# A nanobody against ribonuclease VapC

An arginine on one of the target's helices is the landmark of this site, with a phenylalanine beside it and a lysine and a glutamine on another helical stretch. The target is ribonuclease VapC from unclassified Betaproteobacteria, and the binder is a nanobody of 120 residues. All structures and outcomes here are computed, not measured in a laboratory.

Target sequence: MLVDTGPLVALFHARDRHHEAAKAILQSNPAALVSTWPVITEACHFLGQAGKRALLAFIRRGGLRLEGLTVDDVPQIDELLVRYEKMDFADATLVLAAEKTGISEIFTVDRRDFETHRTRSGRRFRLLLA

Starting nanobody: QVQLQESGGGLVQAGGSLRLSCAASGSILRLFPVGWYRQAPGKEREQVAGIDLVDDTTYADSVKGRFTISRDNDTVYLQMNSLKPEDTAVYYCAAALPFGTLSEEDFDYWGQGTQVTVSS

Predicted complex (target, then binder):
Amino acid sequence: MLVDTGPLVALFHARDRHHEAAKAILQSNPAALVSTWPVITEACHFLGQAGKRALLAFIRRGGLRLEGLTVDDVPQIDELLVRYEKMDFADATLVLAAEKTGISEIFTVDRRDFETHRTRSGRRFRLLLA
Amino acid sequence: QVQLQESGGGLVQAGGSLRLSCAASGSILRLFPVGWYRQAPGKEREQVAGIDLVDDTTYADSVKGRFTISRDNDTVYLQMNSLKPEDTAVYYCAAALPFGTLSEEDFDYWGQGTQVTVSS
Repeated sequence: MLVDTGPLVALFHARDRHHEAAKAILQSNPAALVSTWPVITEACHFLGQAGKRALLAFIRRGGLRLEGLTVDDVPQIDELLVRYEKMDFADATLVLAAEKTGISEIFTVDRRDFETHRTRSGRRFRLLLA
Repeated sequence: QVQLQESGGGLVQAGGSLRLSCAASGSILRLFPVGWYRQAPGKEREQVAGIDLVDDTTYADSVKGRFTISRDNDTVYLQMNSLKPEDTAVYYCAAALPFGTLSEEDFDYWGQGTQVTVSS
């Protein structure tokens, strides 16, 4: 499943309001975790140094796979930002990662962020909500 | 379901050594914080040692300098040296979901335990 900023912050910050809900989603969904570097950057903005180190160690140990970006991806990211006026860059990279991987499940804490988004082929996302 | 399994327990004379191992299905011990706990009859369960995702370790004061926790990919070890009769207990390994504390309430997976008996 693709993983948004909210669940990453919730998992790596024990006092986050979504911490227990995010843990429950991981325990009930054994699927491989996938995200993007822009999402990691956002998550690190909200984490203290211990949380950042734990998140990076989790990535290094293979707990979260990161889908890469190249300059060749910029036209599709621009198309998403035009199509969705309020979409931020990290969300655009997750929609792109969904397109590249064929993954349609998104782990998030806010239904509104991905409820209306579609792939280039018109495919909907299945939301796992913490 | 994740299952943790301890091994390496047994009977040993005071001053001796044992090495406990913890194994699990999947990648749990590679991806999560791990702790060793012990419980003697009629006593509360206590943390003996812990290792987090960045390999920082913690130890109970009663075992510092004698016990060493380590991790090798999907296996966690507790090397117990200079054993004393008061180290006699059931030893449990436990794993927590991925975040930076080693508090007992955060451990979601527990092994069945392995008996360690230290004779005088």

Positions run sequentially along each chain, not by an antibody numbering scheme. At the start, the binder's CDR1 and CDR2 loops meet target R53, F58 and R61, while CDR3 meets target F12, K23 and Q27. Every replacement is in the binder, and each design is compared with the reference, the best design so far.

## Around target R61 and K23

Is R to Y at position 30, with L to Q at 53 and D to Y at 106, an upgrade for predicted binding? No, it is a steep downgrade, with no reliable placement on the target. In the reference, binder R30 and L53 both hydrogen-bond to target R61, and L53 rests against target F58, while binder D106 only grazes target K23. Disturbing both partners of R61 is a plausible cause, but the replacements cannot be judged separately.

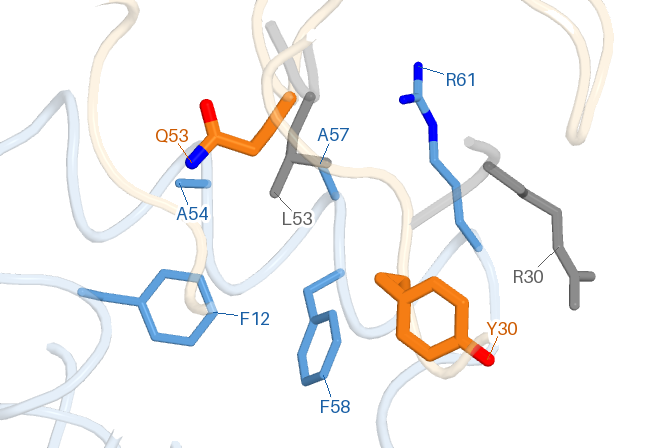
L to Q at 53 and R to Y at 30 near target F12, F58 and R61, with old side chains gray, new ones orange and target residues blue. In every panel, a dashed line is a polar contact in that particular model; a bond that most other predictions lack is treated as absent in the text.

Does L to T at position 31, with D to E at 106, raise predicted binding? It does not; binding is about flat, and the reference stays. Binder T31 lies against target F58, R61 and G63, as the leucine does. The longer E106 reaches a salt bridge with target K23 and a hydrogen bond with H19, but it also approaches the negative E20, which may cancel the benefit.

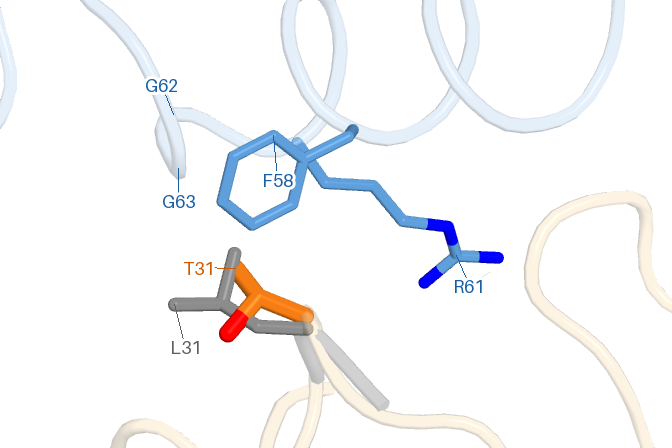
L to T at 31 beside target F58, R61, G62 and G63.

With R to E at position 30, V to L at 54 and F to L at 99, is the design expected to keep, gain or lose binding? It is likely to lose binding. Binder E30 retains a backbone hydrogen bond to target R61 but lacks the arginine's packing and its bond to the R61 backbone. Binder L54 still leans on target R53, whereas L99 gives up target F12 and just brushes L11. The losses at 30 and 99 are the likelier causes.

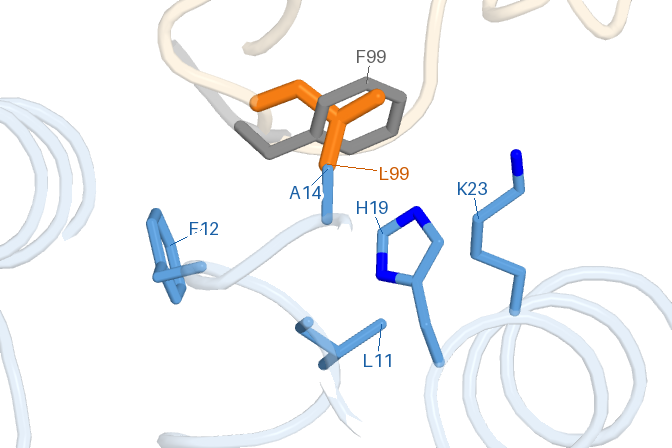
F to L at 99 near target L11, F12, H19 and K23.

In which direction do L to V at position 97 and Y to T at 109 push predicted binding? Downward. Binder L97 sits against target K23 and Q27, whose long side chains offer nonpolar stems, and the shorter valine hardly reaches them. Position 109 touches target Q27 only lightly either way, so the lost reach at 97 is the clearer suspect.

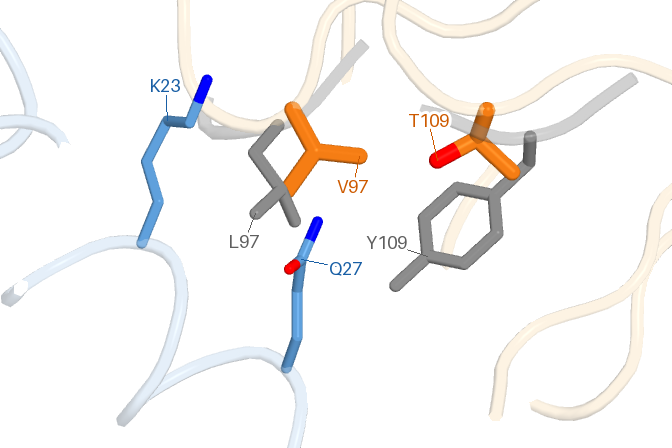
L to V at 97 and Y to T at 109 beside target K23 and Q27.

## CDR2 and the middle of CDR3

What is the computed verdict on L to F at position 53 with V to L at 54? Very unfavourable; no convincing complex emerges. In the reference, binder L53 fits against target F58 while its backbone bonds to R61, and binder V54 contacts target R53. A rigid ring at 53 may be too bulky for that arrangement, though there are no new contacts to confirm it.

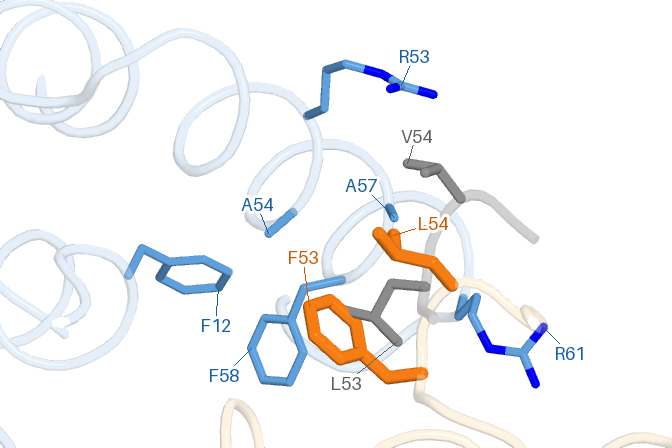
L to F at 53 and V to L at 54 near target R53, A57, F58 and R61.

What would you expect L to T at position 53, L to G at 97 and T to S at 101 to do to binding? They probably weaken it greatly, and the binder's position becomes uncertain. Binder T101 has no lasting contact to lose, but the two leucines cover target F58 on one side and K23 and Q27 on the other. Shrinking both plausibly removes nonpolar support from two loops at once.

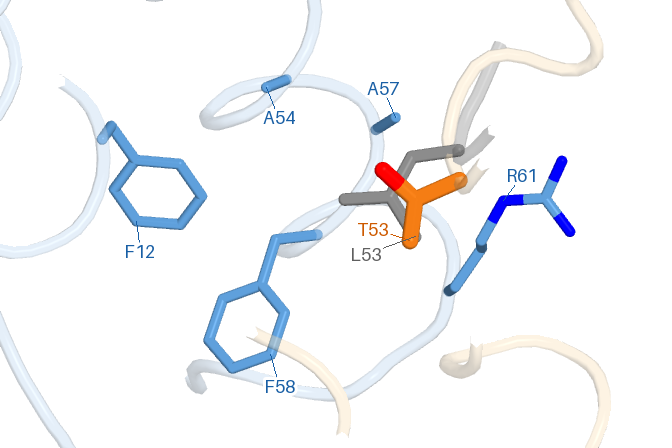
L to T at 53 near target A54, A57, F58 and R61.

Do L to S at position 97, P to M at 98 and F to Y at 99 upgrade predicted binding? No, they downgrade it sharply, leaving no trustworthy pose. In the reference, this run of CDR3 spans target K23, Q27 and F12, with the proline lightly touching L11 and F12. The replacements add polar hydroxyls and remove a backbone restraint, and any of them could unsettle the loop.

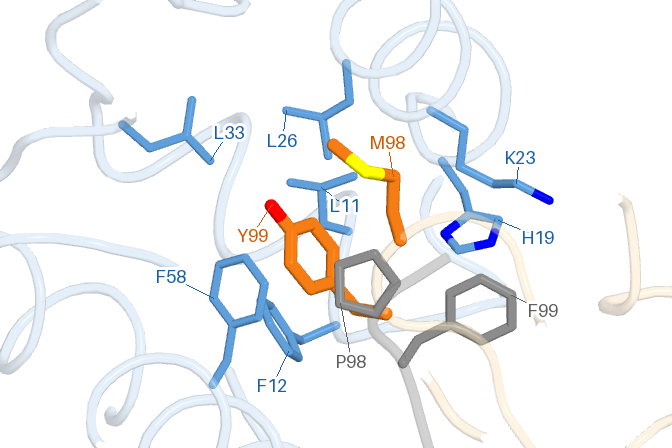
F to Y at 99 and P to M at 98, laid onto the reference pose near target L11, F12, L26 and F58.

Does P to G at position 98, with Y to V at 109, raise predicted binding? No, it lowers it. Binder G98 keeps a faint contact with target L11 but not F12, and V109 still skims target Q27. Elsewhere, binder F32 gains target F58, while binder F99 gains target A50 and a backbone hydrogen bond with L11. These gains do not explain the decline; a floppier loop without proline might.

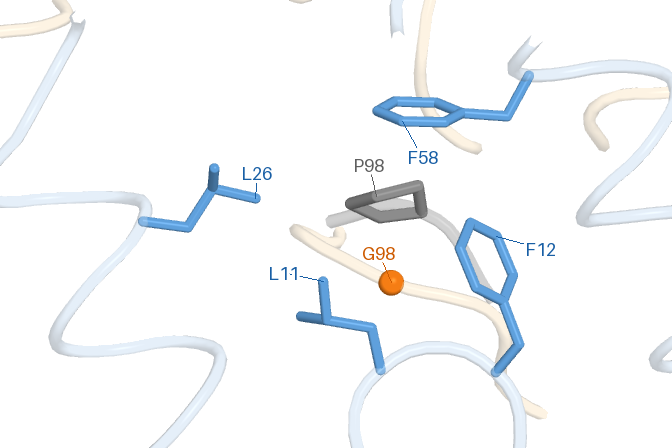
P to G at 98 near target L11, F12, L26 and F58.

Should L to F at position 102 with E to D at 105 keep, gain or lose binding? The design is likely to keep it, and the reference is unchanged. Neither position contacts the target consistently, before or after. Binder L97 slips off target K23, with little apparent consequence here.

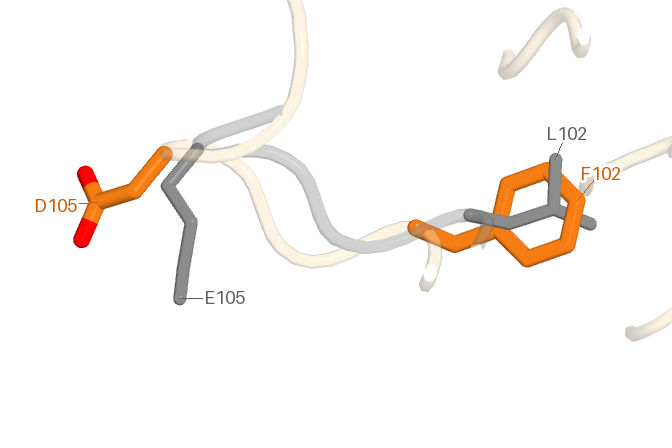
L to F at 102 and E to D at 105, with no target residue close enough to be drawn.

Which way do D to E at position 55 and F to W at 99 move predicted binding? Far downward, with no dependable pose. In the reference, binder D55 forms a salt bridge with target R61, and binder F99 meets target F12. Glutamate preserves the charge, so the larger tryptophan ring is the more natural suspect, though it is not tested alone.

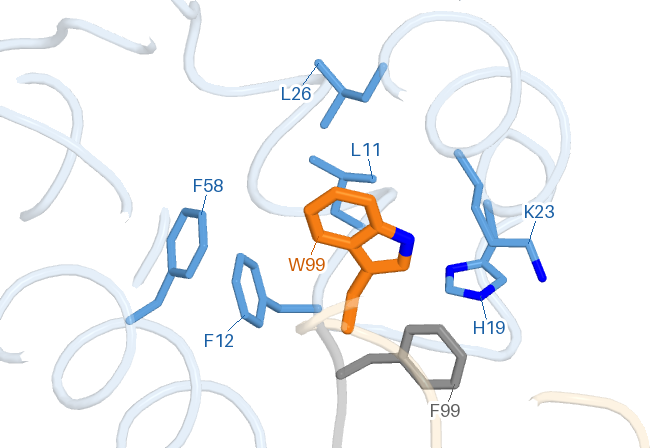
F to W at 99 near target L11, F12, H19 and F58.

## CDR3 along target L11 to Q27

What verdict does the prediction give F to G at position 99 with D to L at 108? Favourable; binding goes up, and this design becomes the reference. Binder G99 trades ring packing on target F12 for a hydrogen bond between its backbone and that of L11. Binder L108 gives up a salt bridge with target K23, lies across K23, L26 and Q27, and bonds to Q27 through its backbone.

The rest of the loop adjusts. Binder L97 shifts from target Q27 to H19, the backbone of binder E105 bonds to target K23, and binder D106 bonds to target H19. An exposed salt bridge competes with water, so this broader fit may be worth more, but the two replacements share the credit.

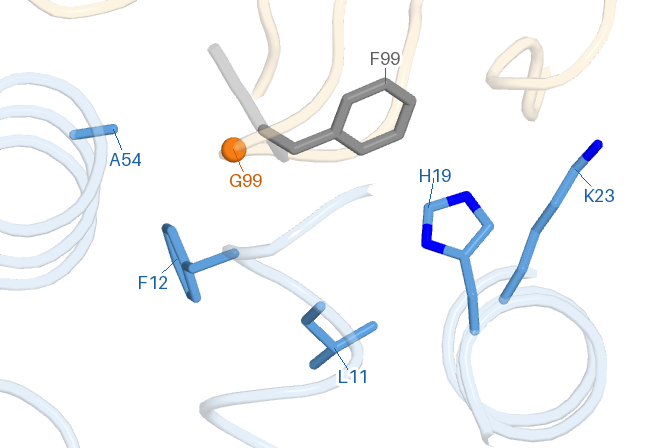
F to G at 99 near target L11, F12, H19 and K23.

What are V to Q at position 54, L to W at 97 and G to L at 100 expected to do to binding? They probably weaken it a great deal. Binder Q54 swaps packing on target R53 for a bond to its backbone, and binder L100 reaches target A14 and H19. Binder W97 leaves target H19, spreads over L11, K23, L26 and F58, and bonds to the L11 backbone.

Meanwhile, binder P98 loses target L26, and the backbone bonds from binder G99 to target L11 and binder F107 to target K23 disappear. The bulky newcomers seem to gain contact at their neighbours' expense.

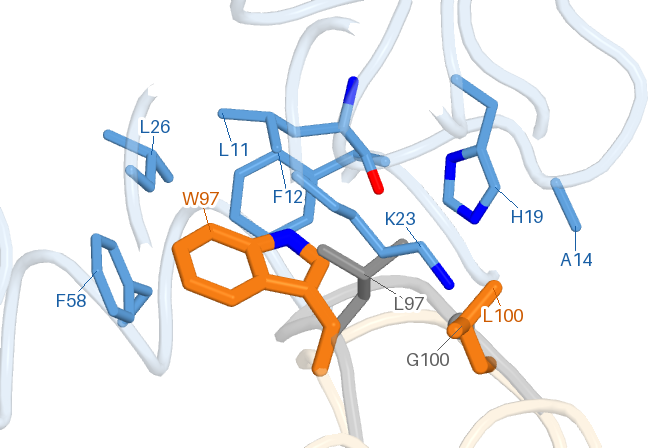
L to W at 97 and G to L at 100 among target L11, A14, H19, K23, L26 and F58.

Is D to E at position 56, with L to M at 102, an upgrade for predicted binding? No, it is a sideways move and is not carried forward. In this reference, binder D56 scarcely reaches target R53, and the longer glutamate makes a salt bridge with it. Position 102 remains out of steady contact. The added charge pair appears to be worth little.

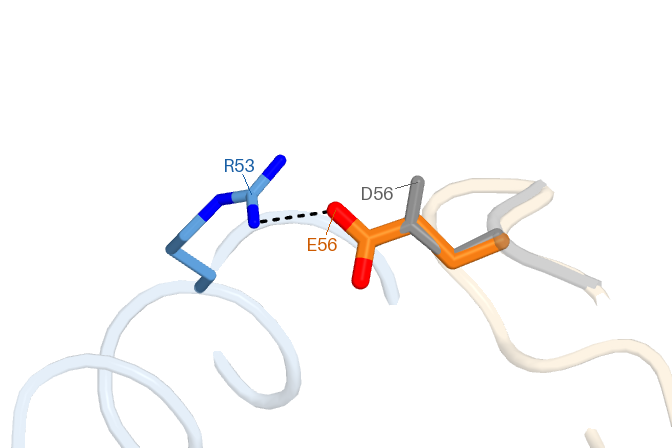
D to E at 56 beside target R53.

Do D to E at position 56, L to W at 97 and T to G at 101 raise predicted binding? No, they lower it severely. Binder E56 again pairs with target R53, and G101 makes no steady contact. Binder W97 takes up the same broad position as before, and binder D106 pairs with target K23 close to the like-charged E20.

Once more, binder P98 loses target L26 and binder G99 loses its bond to target L11; binder L31 also leaves target F58. Tryptophan at 97 is common to both designs with this disruption, which suggests that it crowds the loop.

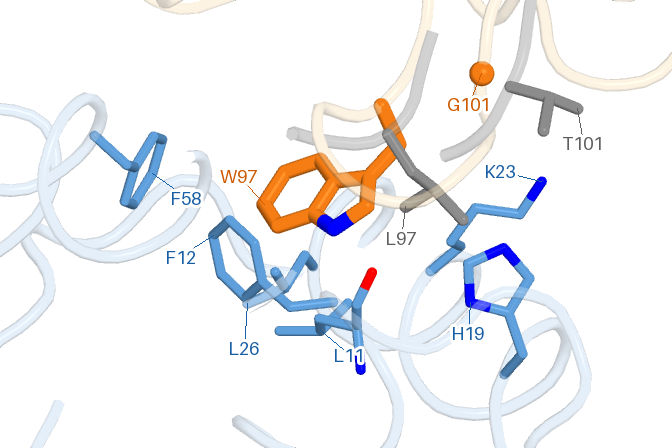
L to W at 97 and T to G at 101 near target L11, H19, K23, L26 and F58.

Will D to E at position 56 with L to D at 108 keep, gain or lose binding in the prediction? It is likely to lose binding. Binder E56 pairs with target R53, and D108 recovers the salt bridge with target K23, but the leucine's packing and backbone bond are gone. Binder L97 returns from target H19 to Q27, and the backbone bonds of binder G99 and E105 vanish. Since E56 appears in an earlier neutral design, the result points to leucine at 108 as important, even with glycine at 99.

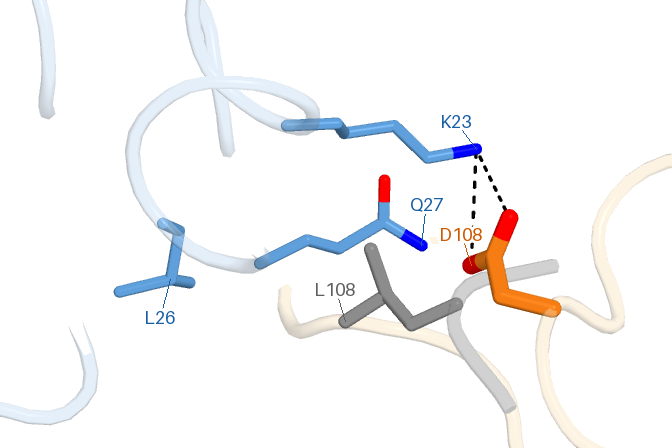
L to D at 108 beside target K23, L26 and Q27.

## CDR1 and CDR2 beside target F58

In which direction do L to F at position 31, V to L at 54 and D to E at 55 push predicted binding? Upward, and this design becomes the reference. Binder F31 keeps the leucine's contacts with target F58, R61, G62 and G63 and extends to target A31. Binder L54 stays on target R53, and E55 preserves the salt bridge with target R61. Binder L53 now also presses against R61, while binder G99 loses its bond to target L11.

A flat ring may suit the surface left open by the target's glycines, but no replacement here is isolated. L54 and E55 both occur in earlier losing designs, which suggests that their companions caused those losses.

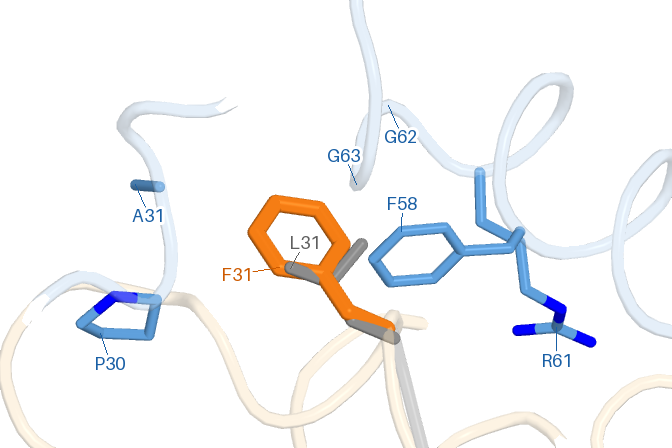
L to F at 31 against target A31, F58, R61, G62 and G63.

## What this target wants

That last reference is the best design overall, carrying F31, L54, E55, G99 and L108. It is predicted to bind far better than the starting nanobody, and its modelled interface is moderately confident.

Final nanobody: QVQLQESGGGLVQAGGSLRLSCAASGSILRFFPVGWYRQAPGKEREQVAGIDLLEDTTYADSVKGRFTISRDNDTVYLQMNSLKPEDTAVYYCAAALPGGTLSEEDFLYWGQGTQVTVSS

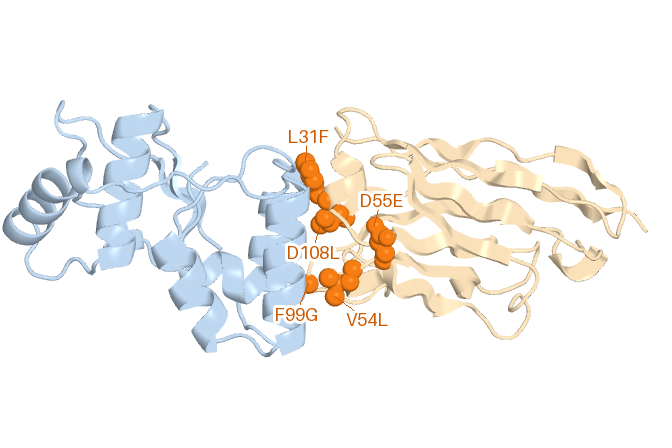
The whole final complex, with the target pale blue, the binder pale orange and side chains that differ from the start as orange spheres.

Around target F58 and R61, the predictions favour nonpolar cover supported by hydrogen bonds and an opposite charge. The binder supplies an aromatic ring at 31, leucine at 53, arginine at 30 and an acid at 55, while a nonpolar residue at 54 rests on target R53. Glutamine, phenylalanine and threonine at 53 all appear in designs without a reliable pose, although always with other replacements.

Along target H19 to Q27, the predictions favour leucines at binder positions 97 and 108, with backbone hydrogen bonds from 105, 107 and 108. Target K23 seems better served by this packing than by an aspartate at 108. Binder P98 sits against target F12 and F58, and glycine beside it at 99 suits the best design.

The predictions argue against shrinking position 97 or filling it with tryptophan, replacing the proline at 98, or enlarging the ring at 99. They show little return from changing position 102 or from adding salt bridges at 56 and 106.